Interviewer: The target is the flagellar protein FlgN from Geovibrionaceae: MDRFRNLLDILKSQCELYSELASVMAIEKETVARWNVDDTLELTKRKDTLVYKEKLLEEARRTIIKKISMDEGRDDMSLTDIIALMDEDGLKREFNQVRTDLKNVMHRLNDENLALKILYRTNIGLVNDFFDRLGITAGSTYGTHGKSRGVNSLLDKRG

The starting minibinder is: MKDFELEELISSTNREFRRFLELIEKLAFKIAKAYAEPDDGFEKLVKTLTEEEILMIEQIIKYLKKHMGKSKEAQKAIEFFEKLVEKAKKR

Modelled complex:
Amino acid sequence: MDRFRNLLDILKSQCELYSELASVMAIEKETVARWNVDDTLELTKRKDTLVYKEKLLEEARRTIIKKISMDEGRDDMSLTDIIALMDEDGLKREFNQVRTDLKNVMHRLNDENLALKILYRTNIGLVNDFFDRLGITAGSTYGTHGKSRGVNSLLDKRG
Amino acid sequence: MKDFELEELISSTNREFRRFLELIEKLAFKIAKAYAEPDDGFEKLVKTLTEEEILMIEQIIKYLKKHMGKSKEAQKAIEFFEKLVEKAKKR
Repeated sequence: MDRFRNLLDILKSQCELYSELASVMAIEKETVARWNVDDTLELTKRKDTLVYKEKLLEEARRTIIKKISMDEGRDDMSLTDIIALMDEDGLKREFNQVRTDLKNVMHRLNDENLALKILYRTNIGLVNDFFDRLGITAGSTYGTHGKSRGVNSLLDKRG
Repeated sequence: MKDFELEELISSTNREFRRFLELIEKLAFKIAKAYAEPDDGFEKLVKTLTEEEILMIEQIIKYLKKHMGKSKEAQKAIEFFEKLVEKAKKR
């Protein structure tokens, strides 16, 4: 059926897009670890473009599933329900394969996202630690302990 | 796919990057206001910089030059950071 083939094509496109996104995030981990701000900025823009493309694919997927569900007199069929409608073993195998591929790449995306968030938080922590050390370097003006005021007592007398 | 929200997943990491950029800019403004010339605190900082901090500072210099080059505050921060890195590499 044409609708099943269209759904399969959309799911394959989503899998390819998610794989590209995971690859971009893997590169982003490298640029973040090297403190390469310009390359990281470019990768965030590329990720935003991929998110926009994914929204279009997701809308198309939902539309096709709605049409298939209406043809069957059903409401909001699952991918499993749709696969059960198929007569051809070849088509069933393609759908089961893409479902497995989607699960794997979505798991990879979650893993890459977690690793990337940890790297950002580590780098932010280092900036904050340096910020605190800079306060110490600025002397009593930024004193981390404030209790270095023994010198300040003498300085108050200097007028 | 009930718990998979791609937009939120990507937005969460982009927010961390934006927070990082904001911290860099805040640091530049703080330096411009507080630091004009090397002193004893500066020399202590030179002695204690780690290799990762030197890399961080080099990348901050690059960012400020490219994206905030017309800012007087950024120019002062660049000068401070360049002196700091120069001395740290020679210690």

All structures and binding effects discussed here are predictions, not measurements.

The first candidate is L27Y, in the binder's first helix, where leucine touches the target's F130 and F131. Does it improve binding?

Designer: Yes, predicted binding improves. Tyrosine gives up target F130 but keeps F131, reaches V127 and hydrogen-bonds to N128. Its ring and hydroxyl probably suit a spot where a hydrophobic patch meets a polar residue. This candidate becomes the parent sequence.

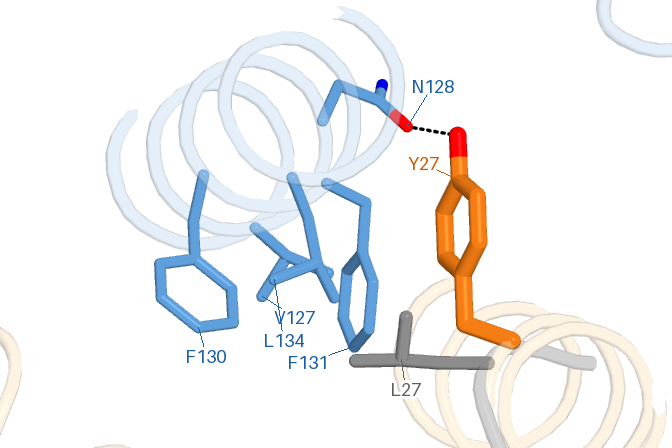
Binder edit L27Y, with the old side chain gray, the new one orange, and target residues including V127, N128 and F131 blue. Each close-up shows one of several predicted models, with close polar atoms joined by dashes; the discussion ignores those that don't recur across predictions.

Interviewer: Next come Y27L, M56L and F81V together. Binder Y27 touches target V127, N128 and F131; M56, in helix three, meets target W35, V127 and F130; and F81, in helix four, meets target F131. Is the set positive, negative or null for affinity?

Designer: Strongly negative, by prediction. Binder L27 loses the hydrogen bond, V81 has no lasting contact, and L56 keeps methionine's partners. Undoing the tyrosine and thinning the cover over target F131 may both hurt, but the effects can't be separated. The parent sequence stays.

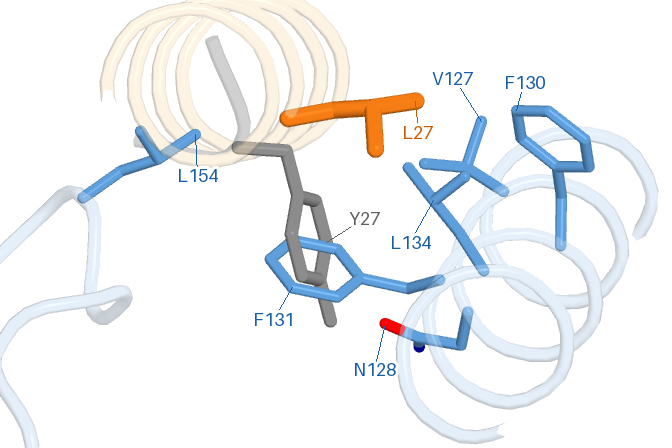
Binder edit Y27L, with target V127, N128, F130 and F131.

Interviewer: Binder R19, in helix one, rests against target I124. Does the R19Y candidate lose affinity?

Designer: No, it gains predicted affinity, and the edit is kept. Tyrosine touches the same residue while the binder shifts position. A ring may cover isoleucine better than a flexible, charged chain does, though the contacts alone don't explain the gain.

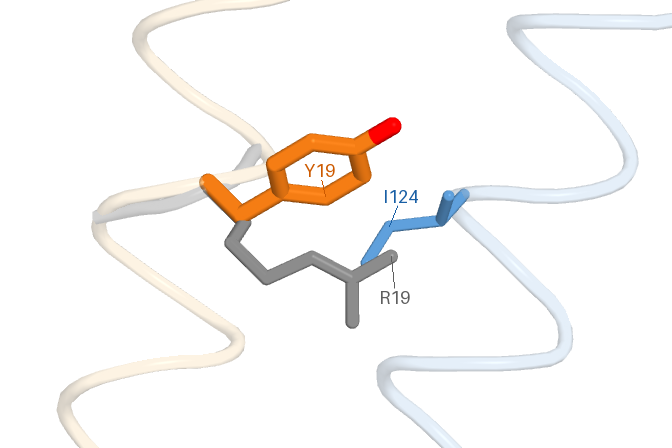
Binder edit R19Y, with target I124.

Interviewer: Binder T13, in the same helix, hydrogen-bonds to target K47 and touches N113, L116, K117 and Y120. Does T13A bind better than the parent sequence?

Designer: No, computed binding is on a par, so this candidate is set aside. Alanine retains only target L116, while binder S12 gains a hydrogen bond to target N113, which may offset the losses.

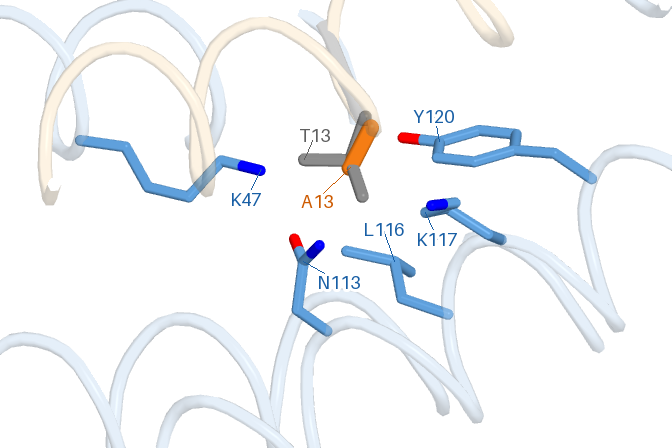
Binder edit T13A, with target K47, N113, L116, K117 and Y120.

Interviewer: Binder F20, also in helix one, sits among target W35, V37, I124 and V127. How do you rate F20H?

Designer: Strongly negative in the prediction, and it is dropped. Histidine keeps only target W35 and I124, the binder shifts, and its F4 and L6 lose contacts too. A polar ring is probably costly to bury in such hydrophobic surroundings.

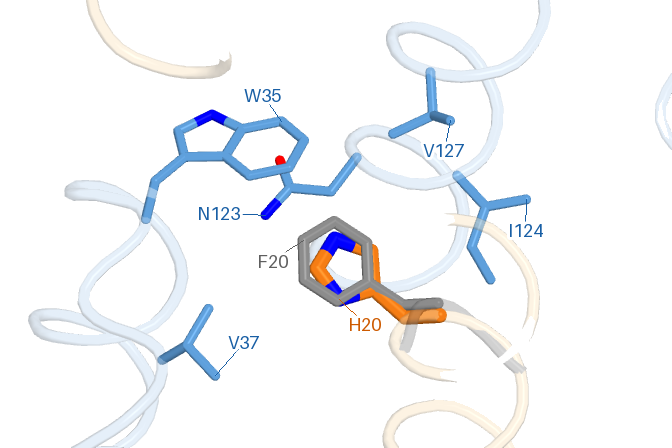
Binder edit F20H, with target W35, V37, I124 and V127.

Interviewer: A turn away, binder F17 contacts target V37, T40, L41, T44 and Y120. Does F17P lose affinity?

Designer: Yes, a large loss is predicted, so the parent sequence stands. Proline reaches only target Y120, and binder T13 loses its hydrogen bond to target K47. Removing the ring likely leaves a gap, and proline, lacking a backbone amide hydrogen, may also strain the helix.

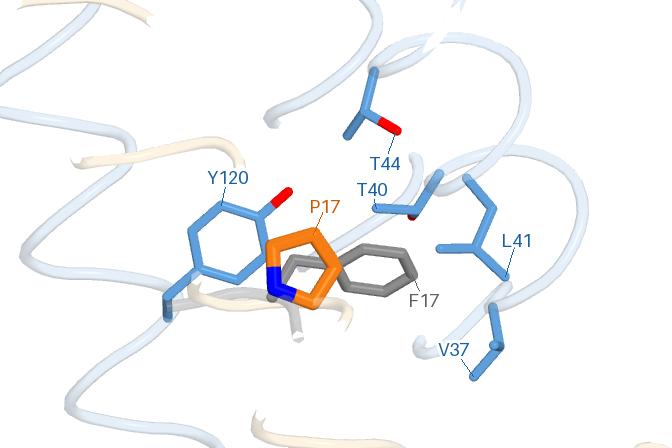
Binder edit F17P, with target V37, T40, L41, T44 and Y120.

Interviewer: Binder I10, in helix one, nestles against target L21, M25, K47 and V51. Does I10L improve binding?

Designer: No, modelled binding declines sharply, and isoleucine stays. Leucine loses target K47, while binder F4 parts from target Y18 and binder F17 from target T44. Both side chains are hydrophobic and equal in size, so the branching probably matters, though these modest changes don't fully explain so large a drop.

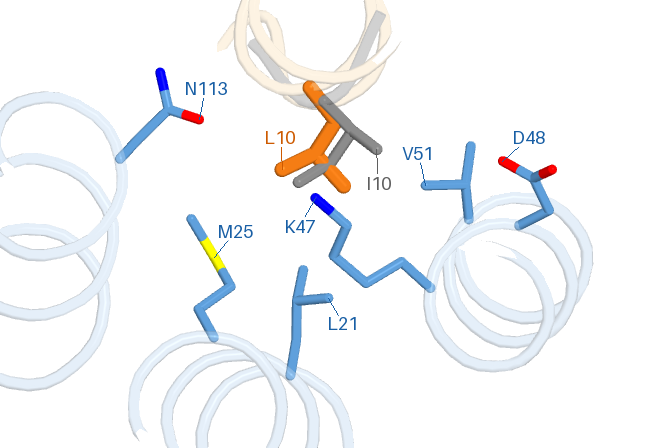
Binder edit I10L, with target L21, M25, K47 and V51.

Interviewer: Take F17Y, Y19R and I31V, all in helix one. Binder F17 lies against target V37, T40, L41, T44 and Y120, binder Y19 against target I124, and binder I31 against target F131. Positive, negative or null?

Designer: Negative, the prediction says, and none is kept. Binder Y17 hydrogen-bonds to the backbone of target V37 but loses T44. Binder R19 only grazes target I124, and V31 still meets target F131. Reversing the earlier gain at position 19 could account for the decline, so the other edits can't be judged individually.

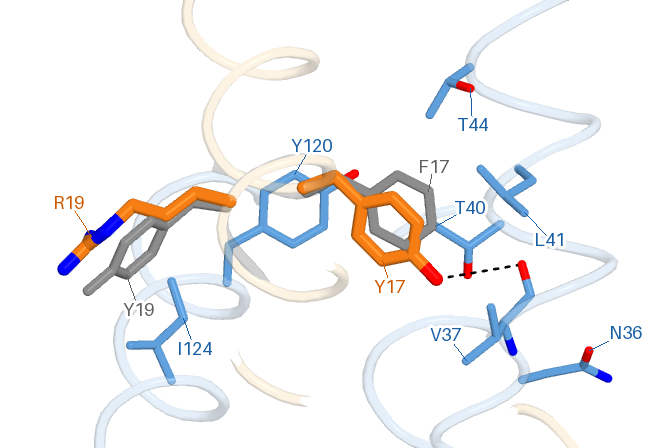
Binder edits F17Y and Y19R, with target V37, T40, L41, T44, Y120 and I124.

Interviewer: Another candidate combines T13A, R18A and Q59N. Binder T13 bonds to target K47 and touches the patch around L116. Binder R18, in helix one, has no stable partner, and Q59, in helix three, leans on target W35. Is affinity lost?

Designer: No, it is predicted to rise, and all three edits enter the parent sequence. Binder A13 touches target L116, A18 brushes target R149, V151 and L154, and N59 stays against target W35 while adding a hydrogen bond to its backbone. Binder S12 also bonds to target N113, and binder Y19 reaches target Y142. Since T13A alone looks neutral, the gain plausibly involves the new backbone bond, the removal of a bulky charge at position 18, or the combination.

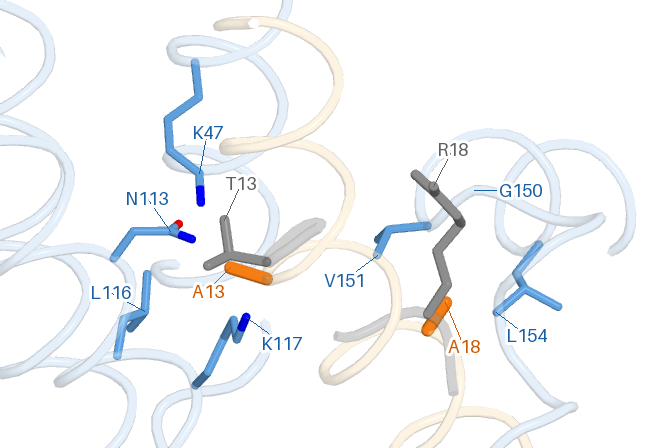
Binder edits T13A and R18A, with target K47, N113, L116, V151 and L154.

Interviewer: Binder L9, in helix one, touches target L109, N110 and N113, and its backbone hydrogen-bonds to that N113. Does L9Q bind better than the parent sequence?

Designer: No, predicted binding declines, so leucine remains. Glutamine keeps the backbone bond but loses the side-chain packing, and binder S12 no longer bonds to target N113. This spot seems to need nonpolar bulk despite the neighbouring asparagines.

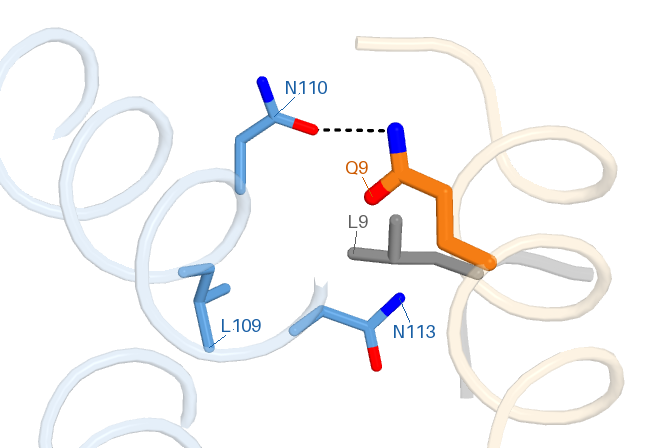
Binder edit L9Q, with target L109, N110 and N113.

Interviewer: Binder F17 now touches target V151 as well as V37, T40, L41, T44 and Y120. How does F17K rate?

Designer: Strongly negative for computed affinity, and it is discarded. Lysine hydrogen-bonds to target T44 and touches Y120 but loses the rest, while binder N14 lets go of target T44 and D48. A slender, charged chain probably can't replace the ring's broad hydrophobic surface.

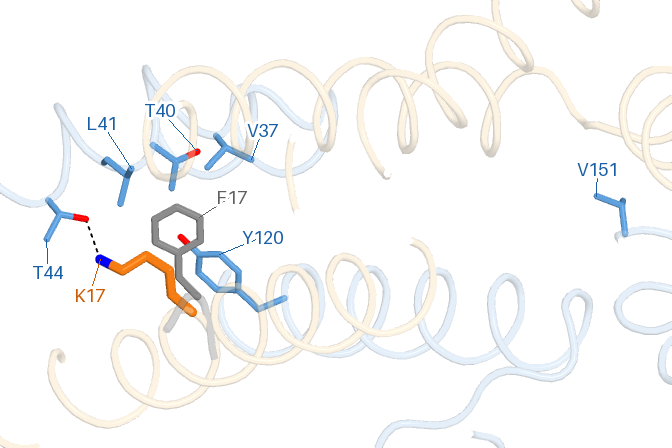
Binder edit F17K, with target V37, T40, L41, T44, Y120 and V151.

Interviewer: Consider F4M, F20L and K66R. Binder F4, in the opening loop, touches target M106; F20 meets target W35, V37, I124 and V127; and K66, in helix three, forms a salt bridge with target D38. Does this candidate lose affinity?

Designer: No, predicted affinity is preserved, though without a gain the parent sequence stays. Binder M4 has no steady partner, L20 touches target W35, N123 and I124, and R66 keeps the salt bridge. Like histidine, leucine loses target V37 and V127, so hydrophobic character may matter more at position 20 than those particular contacts. The accompanying edits make that tentative.

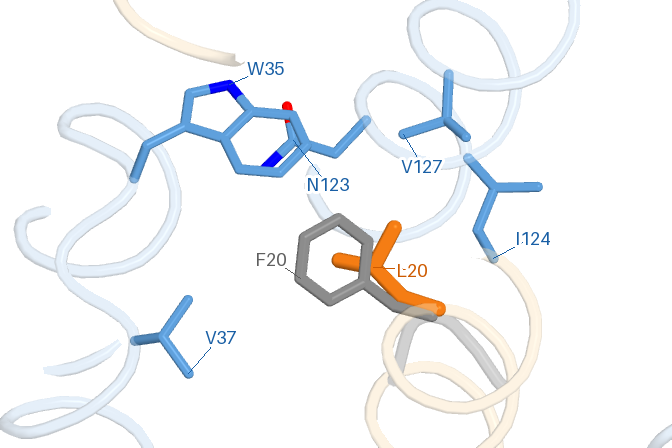
Binder edit F20L, with target W35, V37, N123, I124 and V127.

Interviewer: Binder N14, in helix one, touches target T44 and hydrogen-bonds to K47 and D48. Does N14D improve binding?

Designer: No, modelled binding is about level, and the edit isn't adopted. Aspartate forms a salt bridge with target K47 but sits near the target's acidic E28 and D48. Attraction and repulsion may roughly cancel.

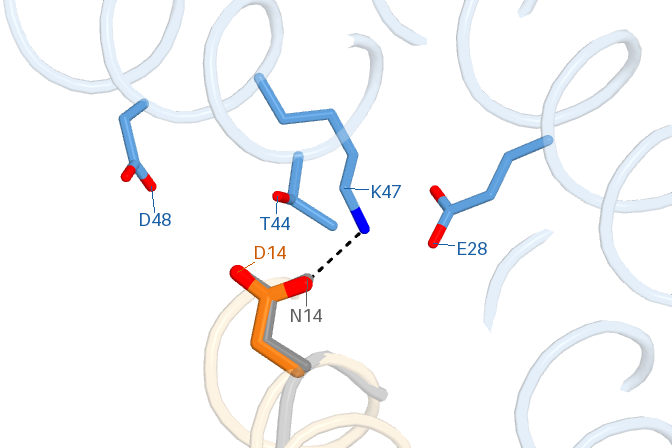
Binder edit N14D, with target E28, T44, K47 and D48.

Interviewer: Binder E86, in helix four, makes no lasting contact with the target. Is E86K positive, negative or null?

Designer: Null is the expectation, so the parent sequence is unchanged. Lysine finds no partner either, and the position is probably too far from the target for its charge to matter.

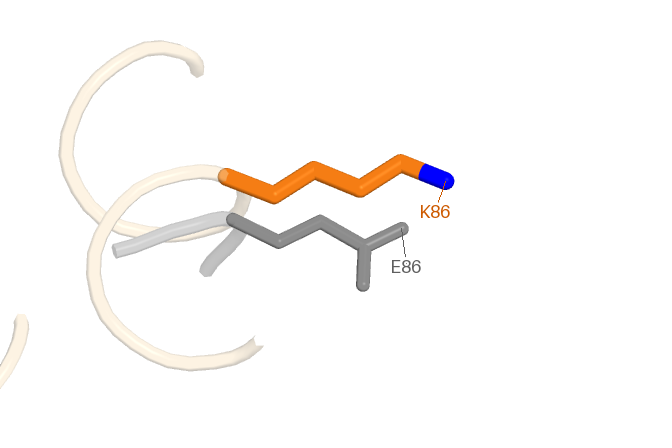
Binder edit E86K, with no target residue close enough to draw.

Interviewer: Binder L6, early in helix one, lies against target Y18, L21, V51 and E54. Does L6E lose affinity?

Designer: Yes, predicted affinity falls steeply, and leucine is retained. Glutamate gives up that packing and brings a negative charge close to target E54. Lost hydrophobic burial and repulsion probably both contribute.

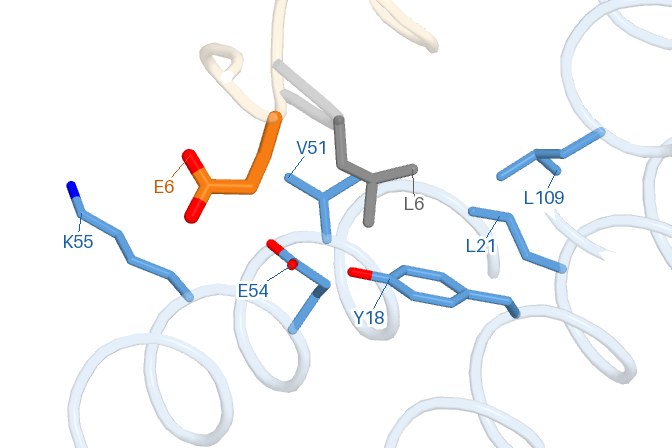
Binder edit L6E, with target Y18, L21, V51 and E54.

Interviewer: Which design comes out best overall?

Designer: The one carrying T13A, R18A, R19Y, L27Y and Q59N, which is predicted to bind far better than the start, with a confidently modelled interface.

Its sequence is: MKDFELEELISSANREFAYFLELIEKYAFKIAKAYAEPDDGFEKLVKTLTEEEILMIENIIKYLKKHMGKSKEAQKAIEFFEKLVEKAKKR

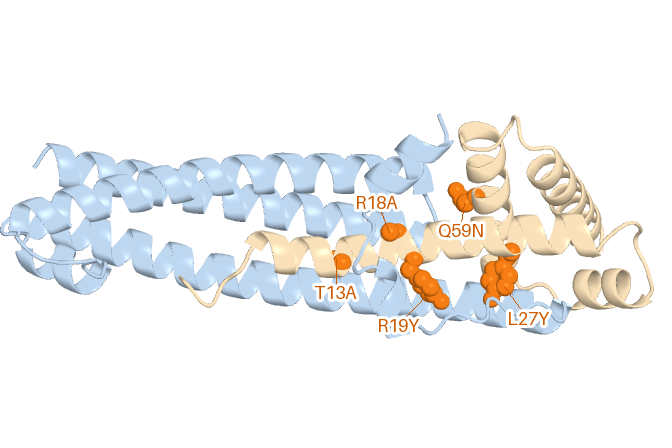
The whole final complex, with the target pale blue, the binder pale orange, and side chains that differ from the start as orange spheres.

Interviewer: What does this target want from a binder?

Designer: The predictions favor a closely fitted hydrophobic face on the binder's first helix: leucine at 6 and 9, isoleucine at 10, phenylalanine at 17, and phenylalanine or possibly leucine at 20. They favor tyrosine at 19, over target I124, and at 27, where it can both cover target F131 and bond to N128. Alanines at 13 and 18 with asparagine at 59, beside target W35, are favored as a set.

They leave room for threonine at binder position 13, aspartate at 14 and lysine at 86. They argue against charge at 6 or 17, glutamine at 9, histidine at 20, proline at 17, and even the seemingly mild swap to leucine at 10.